# Reading a predicted minibinder interface on bacterial HPPK

The target is 2-amino-4-hydroxy-6-hydroxymethyldihydropteridine pyrophosphokinase (HPPK) from bacteria.

Target sequence: MPQRVLISIGSNLTRRIRRCKDAIEKLGEEEGIEVVRCSSFYETSPWGRKGQPDFINAAAQLETELAPFELLGVLKNIEVELGREEGERWGPRVIDLDIILWEDKIIDNRELKIPHPQMHRRKFVLIPLCEIAPEWVHPVMGKTVKELLKECDDTEEVRKVSGHDT

Starting binder, a 73-residue minibinder: QEREYTPEEEARARELGREDVAAARRIAREVPDPREQRRLQKRAQRAAWRLLRALGLGDLLPLFFDAYVEARR

Computed backbone of the complex, before any changes:
Amino acid sequence: MPQRVLISIGSNLTRRIRRCKDAIEKLGEEEGIEVVRCSSFYETSPWGRKGQPDFINAAAQLETELAPFELLGVLKNIEVELGREEGERWGPRVIDLDIILWEDKIIDNRELKIPHPQMHRRKFVLIPLCEIAPEWVHPVMGKTVKELLKECDDTEEVRKVSGHDT
Amino acid sequence: QEREYTPEEEARARELGREDVAAARRIAREVPDPREQRRLQKRAQRAAWRLLRALGLGDLLPLFFDAYVEARR
């Protein structure tokens, strides 16, 4: 039976929205993964970084038959593939893909932590998640995504992007 | 929790990444249909990740991918 998974998507280089869309497309091409819904794209100011452009963030809900470590590998492979498409042998990562929540699972080992240990502290994660899954309960904290967003102290500004940034 | 890995353990993770590229190239030579080729390559890669984890080296997945990228060049 496929399981529901929430992921976070981020990009900080030029054509950031296109790169997020490319990642979503590559996920949908994977055997055993269905992309069920995606959030709008959001722009966040660089936290504590000088000279960095704003980040684009989004969230997606997947359904998958993969084990959690297998999905981690898929996400890392997509990050590698999109980095290669920019013509870099080894360049800065063009996209970050993170597993945030997986049904009500709690996984805490060296290679993988679910729920993501920082998700509740980051508006750039919570705001896109709240758009697509506001009632999803964090299995450790016992609060919905909506409640976590309300309580989040993060001072970072996160704004929904109007739809044509390429 | 942190764990230090021996040079041999790190080398094993990297070798699995290189072996995955070799497998992908073998599949490319042997399987003419591009959709089936990609499907088999992805399945082989997932099997390699499962092996990495079974060896207790799952958090060395970044080293796997470092070697994978280097070998593809």

Every structure and every outcome described here was computed; nothing was measured at the bench.

## Position 42 and the N-terminal loop

The first candidate carried arginine in place of Lys42, and it was predicted to outperform the starting design in binding the target. Lys42, on the binder's helix 2, had packed on the target's Glu30 and formed a salt bridge with it. Arg42 kept both contacts, reached Glu29 as well, and its side chain hydrogen-bonded to that residue's backbone. Arginine's larger polar head, which can form more hydrogen bonds, may account for the gain. Arg42 entered the working design.

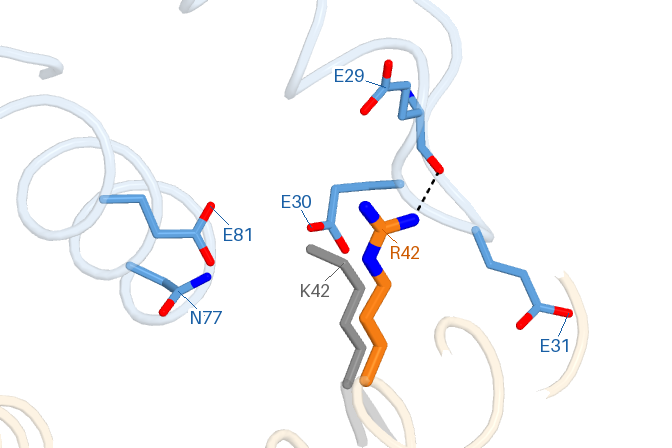
Arginine in place of Lys42, with the old side chain in gray, the new one in orange and the target's Glu29, Glu30, Glu31, Asn77 and Glu81 in blue. Only one of the repeated predictions is pictured each time, with dashes for its possible hydrogen bonds; the discussion ignores those that don't recur across predictions.

Next came lysine in place of Arg42 together with histidine in place of Gly58. With this pair of substitutions, predicted affinity for the target fell sharply. Gly58 sits in the loop before helix 3 and had made only slight contact with the target's Phe69 and Glu111. The model gave no reliable placement for the variant, so its contacts cannot explain the drop, and the two changes cannot be told apart. Arg42 and Gly58 stayed.

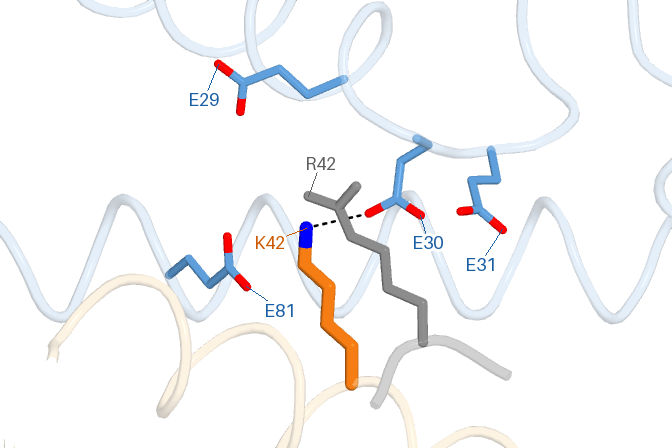
Lysine in place of Arg42, near the target's Glu29, Glu30, Glu31 and Glu81.

The following candidate put valine in place of Glu4, in the N-terminal loop. Against the target, it was predicted to perform about on par with the working design. Neither side chain held a steady contact with the target. Exchanging a charged residue for a nonpolar one probably mattered little because nothing at the interface depended on it. The working design kept Glu4.

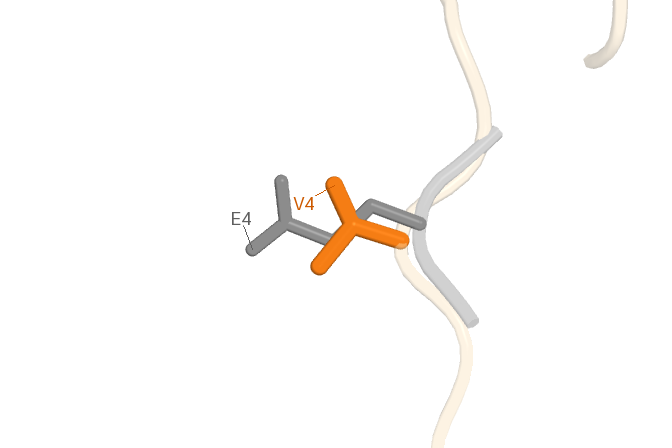
Valine in place of Glu4, with no target residue close enough to be drawn.

## The Phe69 surface and the Arg110 edge

Glutamine in place of Arg46 was then paired with phenylalanine in place of Leu61. With both, the binder was predicted to rank far below the working design. On helix 2, Arg46 had formed a salt bridge with the target's Glu30, hydrogen-bonded to the backbone of Glu31 and packed on Leu66. On helix 3, Leu61 had packed on the target's Phe69 and Leu72. Glutamine has no charge with which to replace the salt bridge, a plausible cost, but the variant's pose was too uncertain to show what happened. Both original residues stayed.

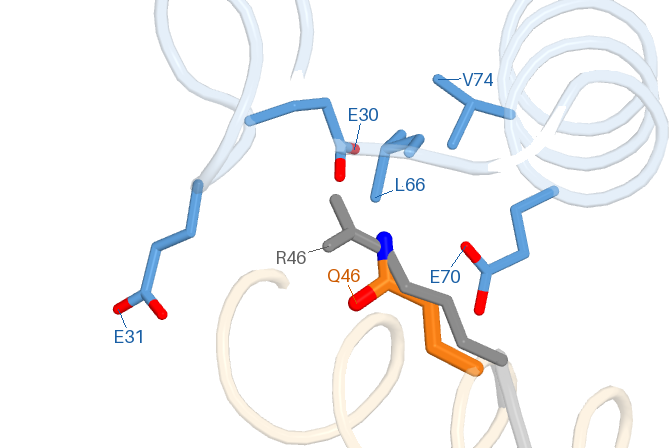
Glutamine in place of Arg46, near the target's Glu30, Glu31, Leu66, Glu70 and Val74.

Another pair followed: alanine in place of Asp59 and tyrosine in place of Arg72. For this candidate, binding to the target was predicted to improve. Asp59, in the loop before helix 3, had bridged to the target's Arg110 but also lay near the like-charged Glu111. Ala59 packed on both. Arg72, near the end of helix 3, had sat close to the target's Arg84, another like charge; Tyr72 packed on it instead. The binder's Tyr5 also gained packing on Arg110. Relief from these like-charge pairings may have helped, though the pair does not show which change mattered more. Both joined the working design.

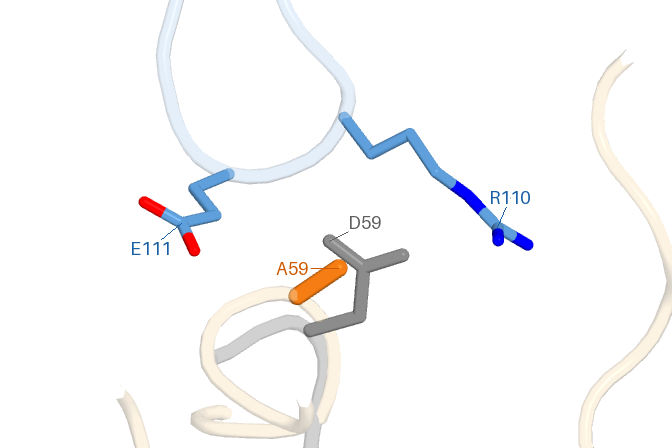
Alanine in place of Asp59, beside the target's Arg110 and Glu111.

The next candidate combined lysine in place of Arg42 with aspartate in place of Ala59. It was predicted to fall far short of the working design in binding the target. Lys42 held the salt bridge to the target's Glu30 but lost the one Arg42 had also made with Glu81. Asp59 regained its salt bridge with Arg110, while Tyr5 lost its packing there. An acid beside the target's Glu111 may be costly, but position 42 changed too. The working design kept Arg42 and Ala59.

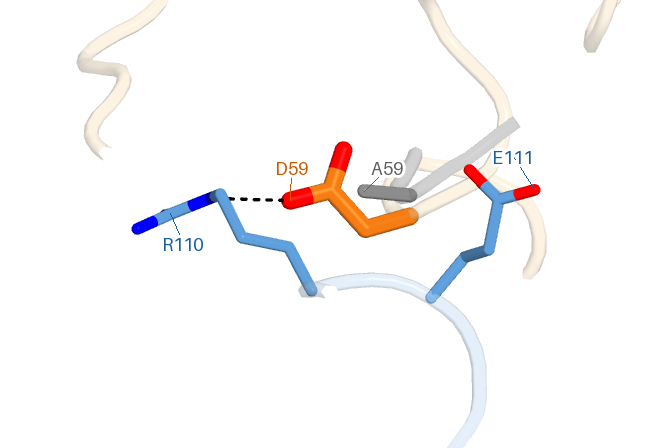
Aspartate in place of Ala59, beside the target's Arg110 and Glu111.

## Helix 3 and the charged flank of helix 2

In the event of methionine in place of Leu61, predicted affinity for the target decreased. Leu61 had packed on the target's Phe69 and Leu72; Met61 touched both and added Gly73. The contact list therefore does not explain the loss. One possibility is that methionine's longer, more flexible chain suits this spot less well. Leu61 stayed.

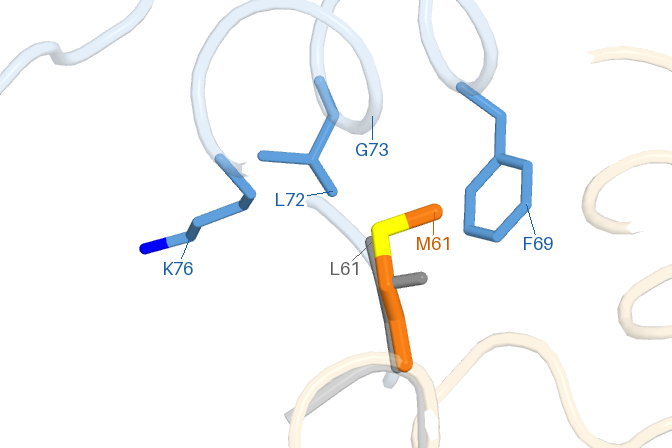
Methionine in place of Leu61, near the target's Phe69, Leu72, Gly73 and Lys76.

Tyrosine in place of Arg38 came with glutamate in place of Val69. Against the target, this candidate was predicted to perform far worse than the working design. Arg38, on helix 2, had formed a salt bridge with the target's Glu81, whereas Tyr38 made only faint contact with Glu30 and Glu81. On helix 3, residue 69 still packed on the target's Val80, now with a charged side chain against a nonpolar one. Lost charge pairing at one site and a poor match in polarity at the other may both have contributed. Neither change was kept.

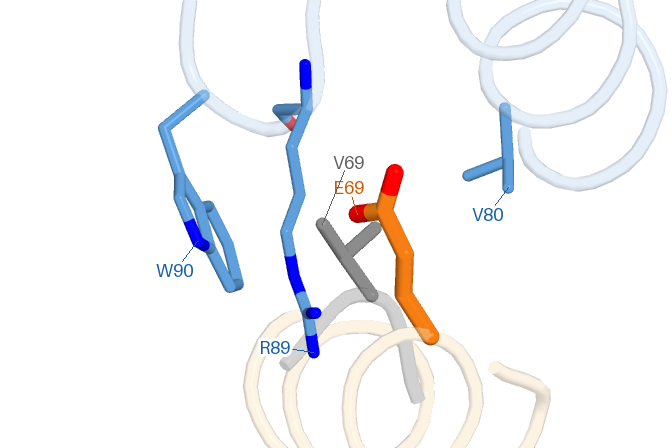
Glutamate in place of Val69, near the target's Val80, Arg89 and Trp90.

Asparagine in place of Arg50 was tried with arginine in place of Gly58. With these, the binder was predicted to rank far below the working design. Arg50, on helix 2, had bridged to the target's Glu70, which Asn50 hardly reached. Arg58 packed on Phe69 and formed a salt bridge with the target's Glu111. Meanwhile, contacts with Arg110 through the binder's Arg3 and Tyr5 disappeared, as did Arg53's packing on Glu111. Uncharged asparagine cannot replace the bridge to Glu70, which may be part of the cost. Arg50 and Gly58 stayed.

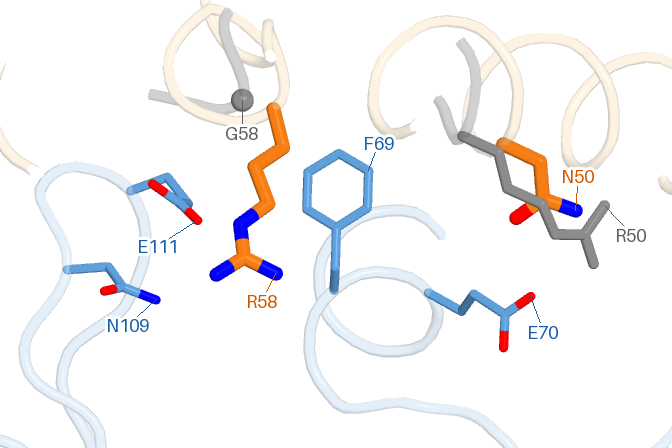
Arginine in place of Gly58 and asparagine in place of Arg50, near the target's Phe69, Glu70, Asn109 and Glu111.

Methionine in place of Arg42 was then joined to phenylalanine in place of Leu61. For this variant, predicted binding to the target deteriorated badly. Met42 could not form the salt bridges Arg42 had made with the target's Glu30 and Glu81, a likely handicap. The model's placement of the variant was not dependable, however, so the share of each substitution remained open. The working design was unchanged.

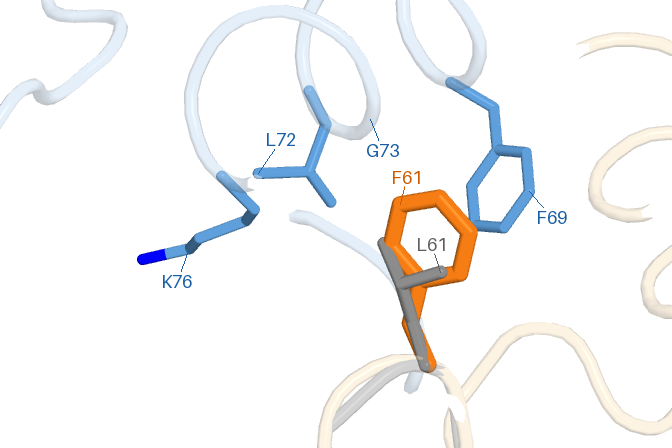
Phenylalanine in place of Leu61, with the variant laid onto the earlier design's pose near the target's Phe69, Leu72, Gly73 and Lys76.

## Arg110 again, and the aromatic side chains

The next candidate carried glutamate in place of Ala59 and was predicted to bind the target far less well than the working design. Glu59 packed on the target's Arg110 and Glu111, as Ala59 had, and added a salt bridge with Arg110. Tyr5 lost its packing on Arg110, though the binder's Arg73 gained some on Arg89. The new bridge evidently did not carry the prediction; negative charge close to Glu111 may have outweighed it. Ala59 stayed.

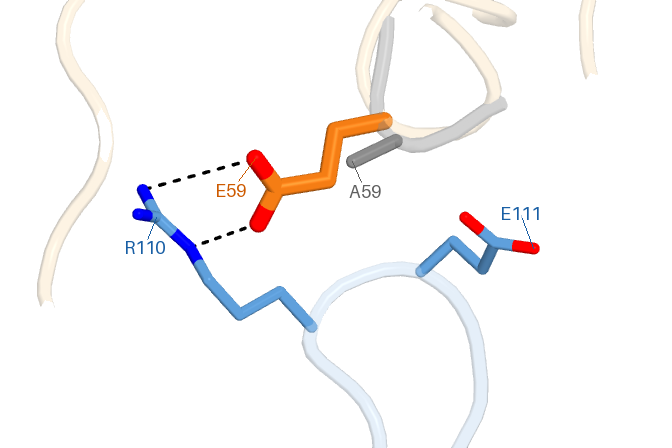
Glutamate in place of Ala59, beside the target's Arg110 and Glu111.

Leucine in place of Phe65 was paired with lysine in place of Arg73. With both, predicted affinity for the target dropped steeply. Phe65, on helix 3, had packed on the target's Lys76, Asn77 and Val80; Leu65 kept only Lys76. Arg73, in the C-terminal tail, had packed on Trp90, but Lys73 held nothing steadily. Tyr68 also lost its contact with Val80. Leucine's smaller, non-aromatic side chain may cover this surface less fully. Both originals were retained.

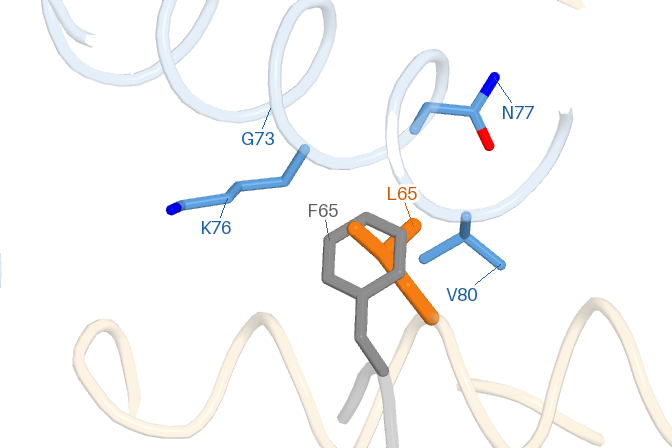
Leucine in place of Phe65, near the target's Gly73, Lys76, Asn77 and Val80.

Serine in place of Arg3 accompanied aspartate in place of Ala59. Against the target, this candidate was predicted to perform much worse than the working design. Arg3's backbone had hydrogen-bonded to the target's Arg110, and Ser3 made no steady contact. Asp59 bridged to Arg110, yet Tyr5's packing there was lost. Acidity next to Glu111 may again have counted against the variant, though the change at position 3 clouds the reading. Neither substitution went forward.

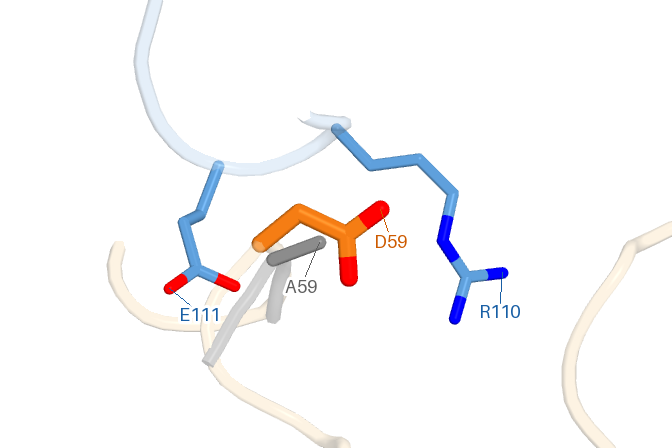
Aspartate in place of Ala59, beside the target's Arg110 and Glu111.

Threonine in place of Trp49 was combined with tryptophan in place of Val69. The binder was predicted to rank far below the working design. Trp49, on helix 2, had packed on the target's Gly73, Val74 and Asn77; Thr49 only grazed Phe69. Trp69 spread over Asn77, Val80, Glu81 and Arg84 and hydrogen-bonded to Asn77, while Gln45 lost its own hydrogen bond there. The gains on helix 3 did not offset the whole, perhaps because small threonine left much of Trp49's surface uncovered. Trp49 and Val69 stayed.

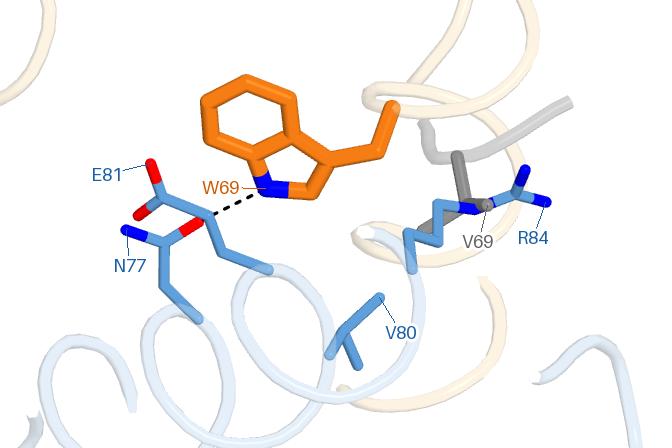
Tryptophan in place of Val69, with the old binder laid onto the new pose near the target's Asn77, Val80, Glu81 and Arg84.

## From Phe69 out to the ends of the binder

Phenylalanine in place of Leu61 was next tried alone. For this variant, predicted binding to the target deteriorated severely. Leu61 had packed on the target's Phe69 and Leu72. The new pose was too unsure to reveal replacement contacts, but the bulkier aromatic ring may not fit the space leucine occupied. Leu61 stayed.

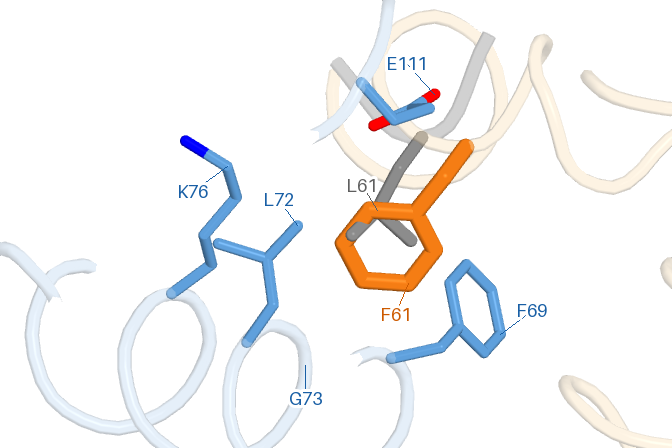
Phenylalanine in place of Leu61, near the target's Phe69, Leu72, Gly73, Lys76 and Glu111.

Asparagine in place of Arg50 returned, this time with phenylalanine in place of Tyr72. The candidate was predicted to trail the working design by a wide margin in binding the target. Arg50 had bridged to the target's Glu70, and Tyr72 had packed on Arg84. Loss of the positive charge at position 50 is a plausible cause, but without a trustworthy pose neither substitution can be singled out. The working design kept both residues.

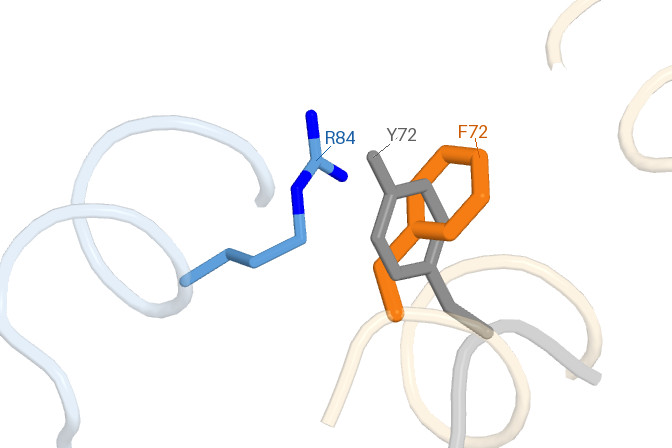
Phenylalanine in place of Tyr72, with the variant laid onto the earlier design's pose near the target's Arg84.

Tyrosine in place of Glu2 then came with lysine in place of Arg42. With the two together, predicted affinity for the target increased. Glu2, in the N-terminal loop, had packed on the target's Arg110. Tyr2 did so too, and its side chain added a hydrogen bond to that residue's backbone. Lys42 kept the salt bridge with Glu30 but gave up the one with Glu81. The added hydrogen bond may have helped, though the pair leaves each contribution unresolved. Tyr2 and Lys42 entered the working design.

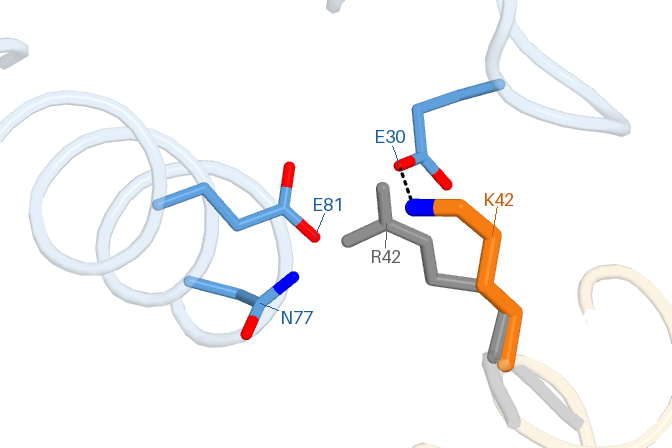
Lysine in place of Arg42, near the target's Glu30, Asn77 and Glu81.

Alanine in place of Arg43 was paired with methionine in place of Tyr72. Against the target, the candidate was predicted to perform roughly on par with the working design. Arg43, on helix 2, had formed a salt bridge with the target's Glu31 that Ala43 could not make. Met72 still packed on Arg84, while Val69 lost its contact with Trp90. Methionine's large nonpolar side chain may stand in adequately for tyrosine here. The working design did not change.

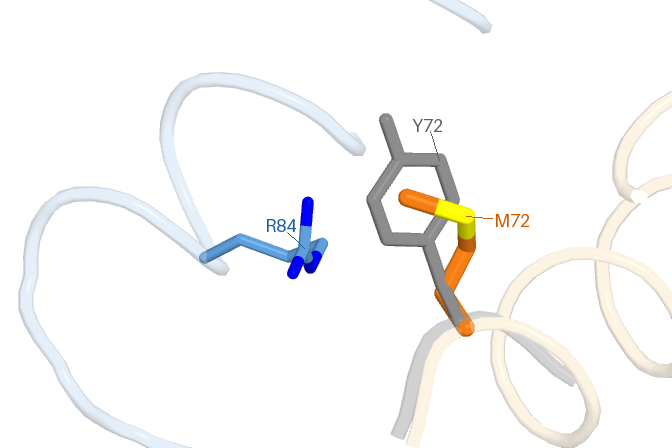
Methionine in place of Tyr72, near the target's Arg84.

Finally, histidine in place of Gly58 was tested by itself. With it, the binder was predicted to rank far below the working design. His58 packed on the target's Phe69, where glycine had made only light contact. In exchange, Tyr2 and Arg3 lost their hydrogen bonds to Arg110, and Arg53 lost its packing on Glu111. A side chain much larger than glycine's may have disturbed these neighbours. Gly58 stayed.

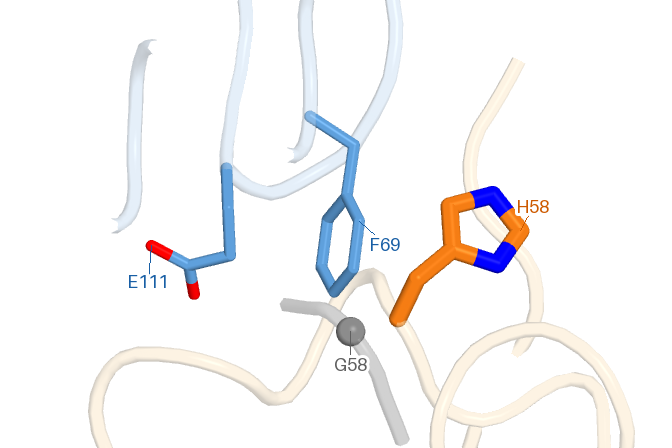
Histidine in place of Gly58, near the target's Phe69 and Glu111.

The best design overall was therefore the one that gained Tyr2 and Lys42, and it was predicted to bind far better than the starting binder. It differs from the start by Tyr2, Ala59 and Tyr72; position 42 ended as the original lysine.

Final binder: QYREYTPEEEARARELGREDVAAARRIAREVPDPREQRRLQKRAQRAAWRLLRALGLGALLPLFFDAYVEAYR

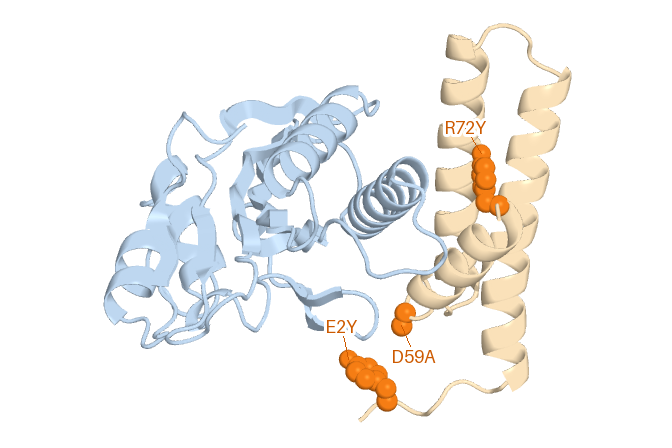
The whole final complex, with the target in pale blue, the binder in pale orange and the side chains that differ from the start as orange spheres.

## What this target wants from a binder

The predictions favor positive charge on helix 2, facing the target's acidic residues. Arg38, Lys42, Arg46, Arg50 and Arg53 pair with Glu81, Glu30, Glu30, Glu70 and Glu111 in turn. Position 42 accepted lysine or arginine, depending on its partners. Uncharged replacements at 38, 42, 46 and 50 all ranked far lower, but always alongside a second change, and position 53 was never varied. Arg43 looked more expendable, again only within a pair.

Between the charges, the target favors nonpolar and aromatic cover. Leu61 is the clearest case: methionine alone was worse, and phenylalanine alone far worse. Trp49, Phe65 and Val69 appear to belong here too, though they were tested only in pairs. At position 72, tyrosine or methionine can pack on the target's Arg84.

Near Arg110 and Glu111, the predictions favor Tyr2 and Tyr5 packing on the arginine, with a small, uncharged Ala59 beside them. Avoid an acid at 59, even though it can bridge to Arg110: glutamate alone was far worse, and both returns to aspartate, each within a pair, were too. Keep Gly58, since histidine alone was costly and arginine fared no better in its pair. The broader lesson is that one new contact is a poor trade if it disturbs several neighbours.